The surface our binder covers is an exposed β-strand edge, together with the loop that follows it and part of a neighbouring strand. It offers backbone hydrogen bonds, a hydrophobic patch and a few acidic side chains, and it belongs to an SbsA Ig-like domain-containing protein from Thermanaerothrix.

Here is the target: MLRYHPLQPDPDALPPSQVRFKSVKVEPWPEGRKVRVLMDITPFQQPPNIEVTITDLEGHEITSAHIIENVDYRLVITLHLRKIVPQTQYRLIVRMIYPDVGAVDEQSLIFELLPPPEA

And here is our starting minibinder, 67 residues long: SSNLVYISLRPGFRVIVPIDEENRLVFHKDKPYTEDGPIDLSPEDYKKLMKKLKKTAKELGLELVVV

Structure prediction before any mutation:
Amino acid sequence: MLRYHPLQPDPDALPPSQVRFKSVKVEPWPEGRKVRVLMDITPFQQPPNIEVTITDLEGHEITSAHIIENVDYRLVITLHLRKIVPQTQYRLIVRMIYPDVGAVDEQSLIFELLPPPEA
Amino acid sequence: SSNLVYISLRPGFRVIVPIDEENRLVFHKDKPYTEDGPIDLSPEDYKKLMKKLKKTAKELGLELVVV
């Protein structure tokens, strides 16, 4: 199954405390100043909230997204880095959240977004 | 540097609602926006969306504004 179906339970679906990111990847797109964030998630009994944050290496937030009651086991979102910044390295932080429990998983990675080539 | 909330209504279908600089969740009812651009919502999807937006605003400590 690639997604949550409330009327067709996945026999492998996990309770909230056991839901995890199976993989997290970033595909940078320097020309458009955007990134695709690809997240594979364990099957789940309840749709989680997903918090995606991009910071500089000092922890200052650049952009964020909150995906509410996500139903996709393979989640892809695009974030735009709209402000021109001189740095080339960024930190992605993704959190798996159930509001009544809190964060049940967190992953982070460093990625590069090189400046566009000069014309 | 926008802060966005994605409300999932069904697999692959998410409505995008921005959080403004005053921590308000701002929904434009006449022009709902998805990852694939603007869309018309059925009355049923609008009801579902509004229920989820109200819940989300409470959970995130945001004011919900419908324009």

All the structures and binding effects we discuss are predictions, not experimental findings.

At the start, the binder's first strand pairs with the target from Ser64 to Ile68. Binder Arg14 forms a salt bridge with target Asp72, while Lys52 and Lys55, on the binder's helix, meet target Glu69. Each variant is built on, and compared with, the best design so far, which we call the current lead.

We begin with I7F + Y33R, after which predicted binding improves. On the binder's first strand, Phe7 rests against target Ile68 as isoleucine did, perhaps covering it more fully. Binder loop position 33 makes no lasting contact either way, but we cannot divide the credit between the substitutions. Both are carried forward.

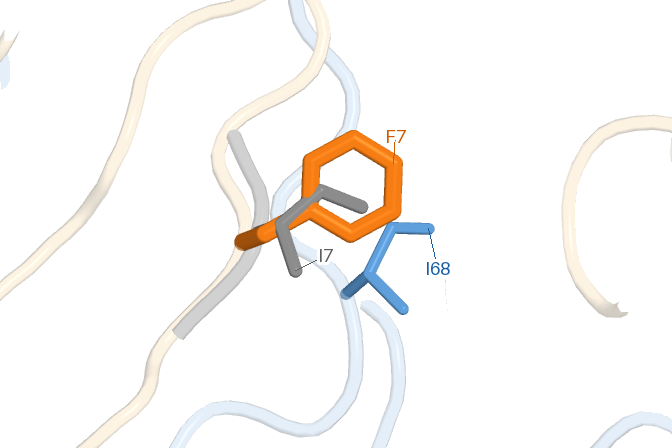
I7F beside target Ile68, with the old side chain in gray, the new one in orange and target residues in blue. The close-ups each come from a single predicted structure, whose polar contacts are dashed; the text counts only contacts that most of the models share.

Next we evaluate N3L + Y6W, which badly hurts modelled binding. Binder Leu3 cannot keep asparagine's hydrogen bond to target Ser64. Binder Trp6 reaches target Ile77 but gives up Ala65 and a hydrogen bond to the Thr78 backbone. Binder Leu4 also loses its backbone pairing with target Ser64, suggesting a loosened strand.

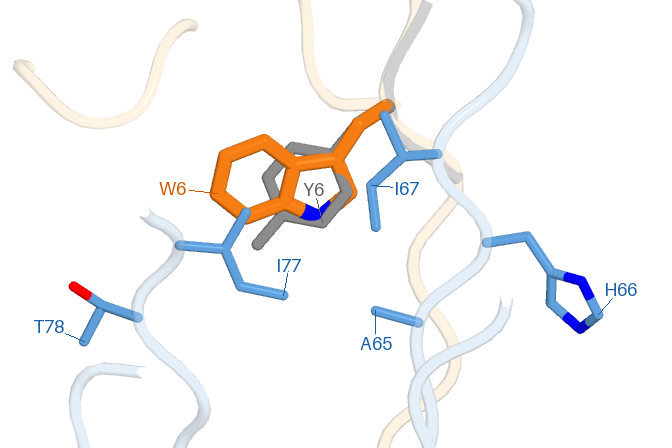
Y6W among target Ala65, Ile67, Ile77 and Thr78.

R14H + K55R is predicted to leave the binder about as potent at binding as the current lead, which stays. On the binder's second strand, His14 only grazes the target, losing the Asp72 salt bridge, while binder Arg55 preserves the bridge to target Glu69. The contacts do not explain why the loss costs so little.

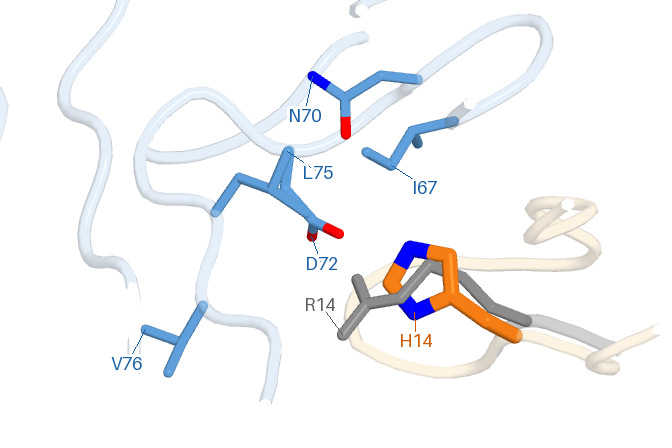
R14H near target Ile67, Asn70, Asp72 and Leu75.

Computed binding after S2H + L60V is sharply reduced. Binder Ser2 hydrogen-bonds to target Thr63 and Ser64, whereas histidine hardly reaches them. On the binder's helix, the shorter Val60 loses a faint contact with target His66. Fraying at the start of the paired strand is a plausible cause.

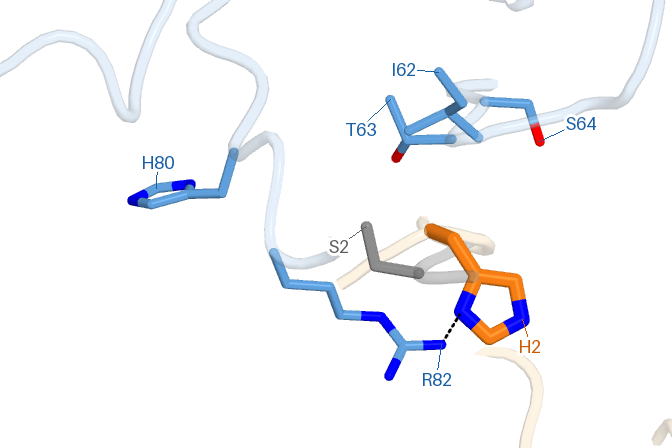
S2H beside target Ile62, Thr63 and Ser64.

Note that L4F + E59Y is expected to leave the complex about as stable, so we keep the current lead. Binder position 4 holds target Ser64 and His66 through its backbone, which phenylalanine can do too. On the binder's helix, Tyr59 touches target Pro99 just as glutamate did.

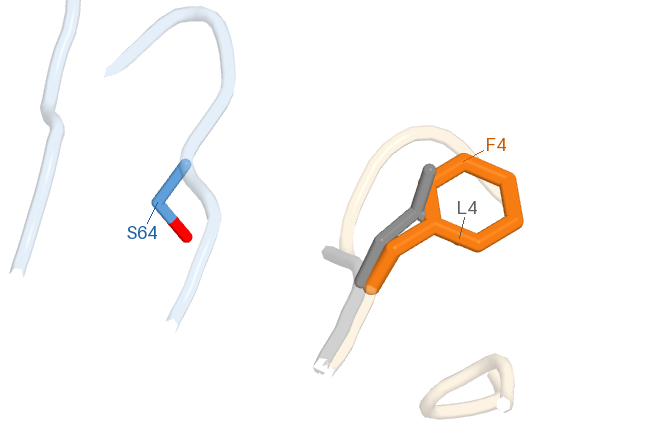
L4F next to target Ser64.

So, N3H + I39V versus the current lead: the variant is predicted to bind tighter. Binder His3 keeps the hydrogen bond to target Ser64, adds one to His66 and lies against both, so a polar ring seems to suit this spot. Binder loop residue 39 has no stable contact before or after, though it may contribute indirectly. This becomes the current lead.

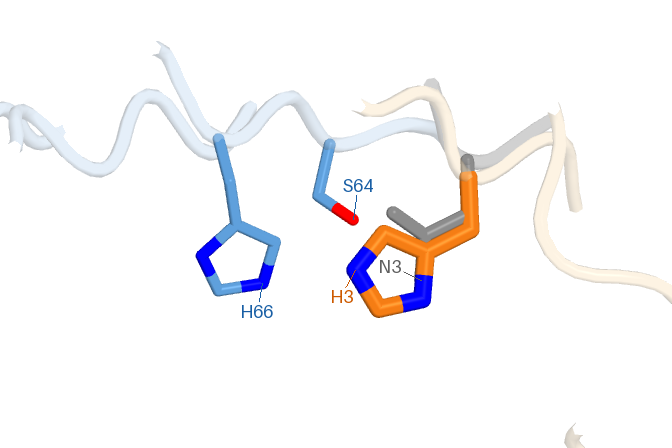
N3H with target Ser64 and His66.

After Y6F + F7W, predicted binding deteriorates greatly. Without its hydroxyl, binder residue 6 loses the hydrogen bond to the target's Thr78 backbone, along with the Ile77 contact. Binder Trp7 still meets target Ile68, but its bulk may shift the strand, since backbone hydrogen bonds from binder Ser8 and Gly12 also disappear.

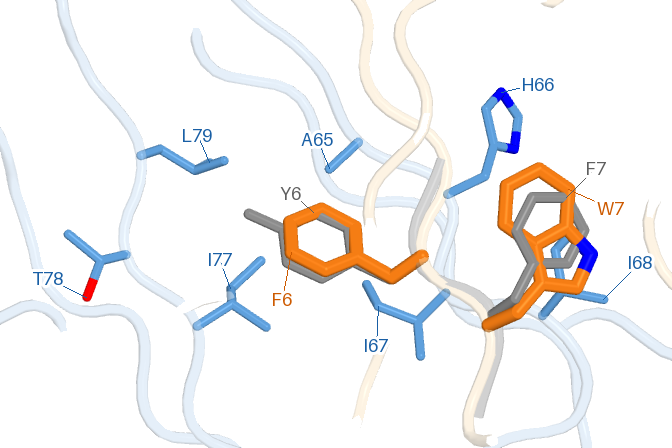
Y6F + F7W against target Ala65, Ile67, Ile68, Ile77 and Thr78.

Now we evaluate R14Y + L60M, which helps modelled binding. Binder Tyr14 trades the salt bridge and a bond to the target's Val76 backbone for hydrogen bonds to target Asn70 and Asp72, and lies against Ile67 as well as Leu75. A ring with a polar tip appears to fit this mixed surface. Binder Met60 retains contact with target His66, and binder Glu35 now reaches target Ile77 and Thr78. Both substitutions join the current lead.

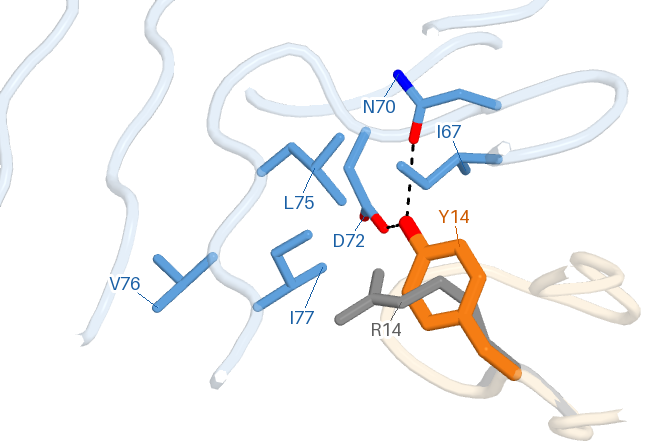
R14Y among target Ile67, Asn70, Asp72 and Leu75.

R10H + K52E is predicted to make the binder far less potent at binding. Binder position 10 loses only a glancing contact with target Val71. At binder position 52, however, a salt bridge to target Glu69 becomes two neighbouring negative charges, making repulsion the likelier explanation.

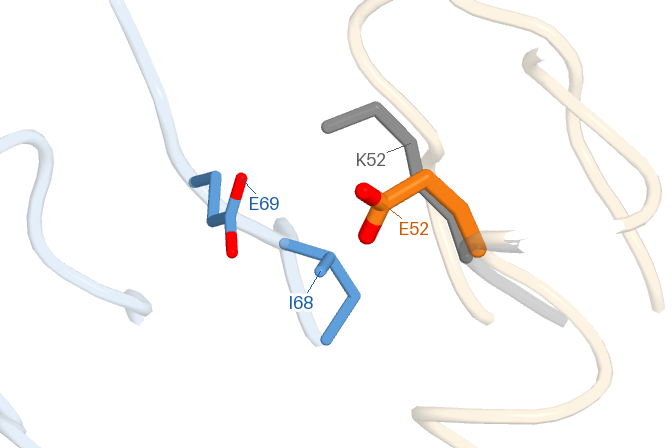
K52E near target Ile68 and Glu69.

Computed binding after K52Y + E59I is greatly reduced. Binder Tyr52 touches and hydrogen-bonds to target Glu69, but carries no charge. Binder position 59 has no persistent contact in either design. Our inference is that a neutral hydrogen bond is a poor replacement for this salt bridge.

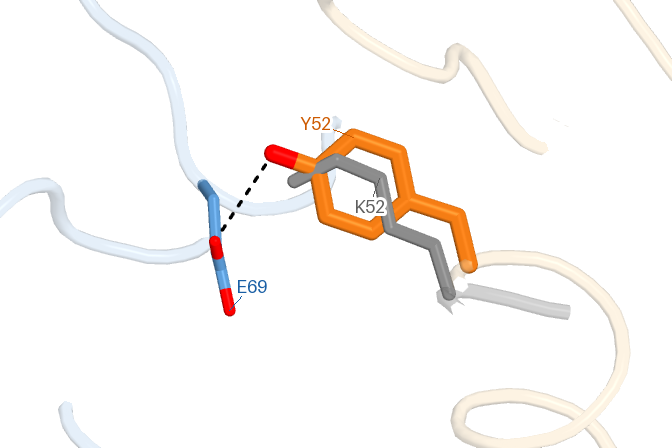
K52Y beside target Glu69.

V5L + M60A is expected to weaken the complex considerably. Binder Val5 spans target His66 and Ile68, while leucine reaches only His66. On the binder's helix, Ala60 falls short of target His66 and Thr56 loses target Ile68. Together, the substitutions seem to open up the packing around these target side chains.

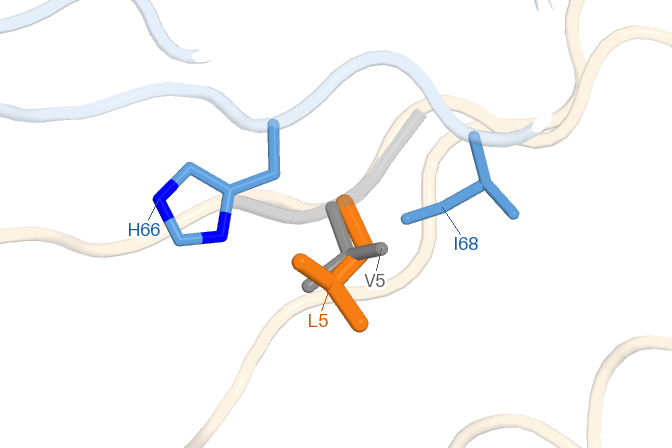
V5L with target His66 and Ile68.

Set V5I + G12F against the current lead, and the variant is predicted to bind more weakly. Binder Ile5 keeps both of valine's partners. In the binder's loop, Phe12 keeps the backbone hydrogen bond to target Asp72 and also leans on that residue. The contacts offer no clear explanation, though crowding or loop strain is possible.

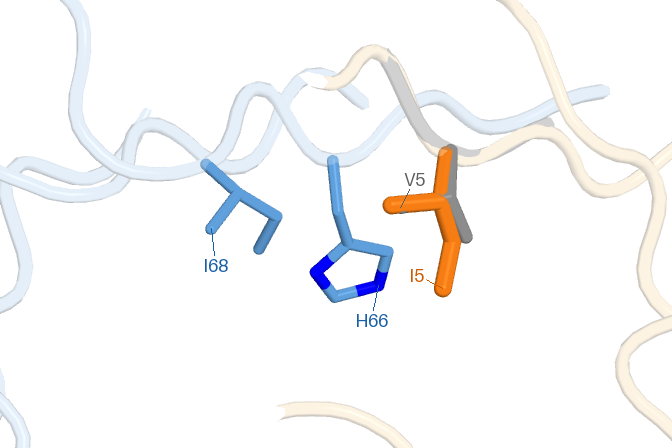
V5I with target His66 and Ile68.

After S1M + Y6H, modelled binding deteriorates markedly. Binder Met1 loses serine's contacts with target Glu61 and Ile62. Binder His6 keeps the strand pairing and target Ile67, but lets go of Ala65, Ile77 and the Thr78 backbone. The smaller ring probably cannot reach across to the target's neighbouring strand.

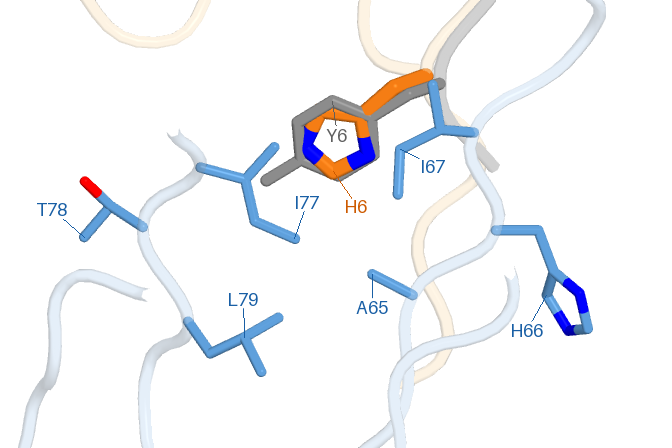
Y6H among target Ala65, Ile67, Ile77 and Thr78.

We evaluate S2N + P11F, which severely hurts predicted binding. Binder Asn2 loses the backbone pairing with target Ile62. In the binder's loop, Phe11 still touches target Arg3 but exchanges Val71 for Asp72, and binder Glu35 leaves target Ile77 and Thr78. Either the shortened pairing or the loss of proline's rigidity could be responsible.

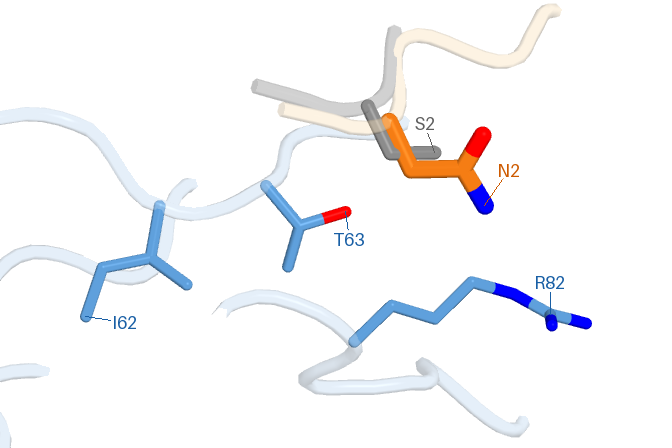
S2N near target Ile62, Thr63 and Arg82.

S2N + Y14P is expected to render the binder much less potent at binding. Binder Asn2 again loses target Ile62, and binder Pro14 keeps none of tyrosine's contacts. Proline also lacks a backbone hydrogen-bond donor, so it may distort the binder's second strand.

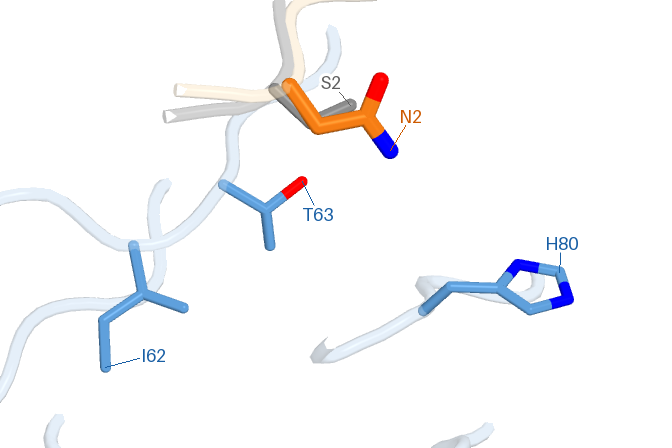
S2N near target Ile62, Thr63 and His80.

Computed binding after F7I + Y14R, which restores two starting residues, is reduced. Binder Ile7 still meets target Ile68, and binder Arg14 regains the salt bridge to target Asp72 but gives up Ile67 and Asn70. Binder Tyr6 and Glu35 both lose target Ile77. The aromatic pair seems to seat the binder better, though we cannot separate their effects.

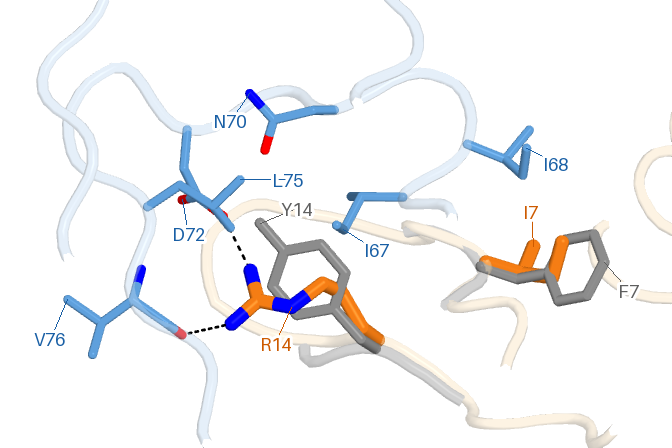
F7I + Y14R with target Ile67, Ile68, Asn70, Asp72 and Leu75.

Our best design therefore carries N3H + I7F + R14Y + Y33R + I39V + L60M. It is predicted to bind far better than the start, and its interface is modelled with confidence.

Here is its sequence: SSHLVYFSLRPGFYVIVPIDEENRLVFHKDKPRTEDGPVDLSPEDYKKLMKKLKKTAKEMGLELVVV

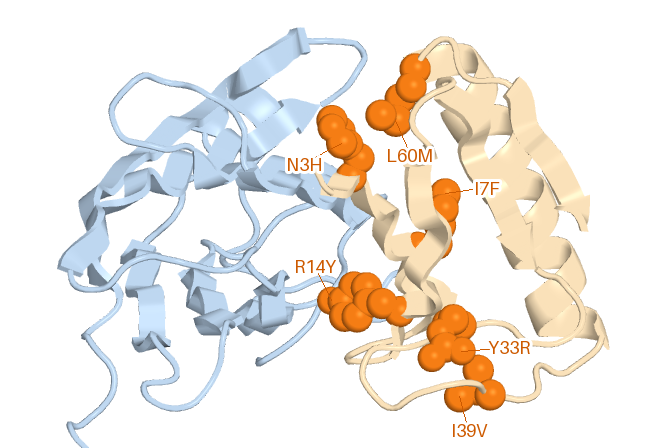
The final complex, with the target in pale blue, the binder in pale orange and side chains that differ from the start as orange spheres.

So what does this target want? Since substitutions came in pairs, our reading of any single position is an inference. The predictions favor a binder strand whose positions 2, 4 and 6 pair with the target backbone from Ile62 to Ile68. Along that binder strand, they favor a small serine at 2, a hydrogen-bonding histidine at 3, a compact valine at 5 and phenylalanine at 7, while position 4 accepts leucine or phenylalanine. Binder Tyr6 stands out, combining hydrophobic contact with a hydrogen bond to the target's Thr78 backbone.

Elsewhere on the binder, they favor tyrosine at 14 for the mixed surface around target Leu75 and Asp72, positive charges at 52 and 55 facing target Glu69, and a long hydrophobic side chain at 60 beside target His66. They argue against enlarging binder Ser2, replacing Tyr6, putting phenylalanine at 11 or 12 or proline at 14, shortening residue 60, and removing or reversing the charge at 52.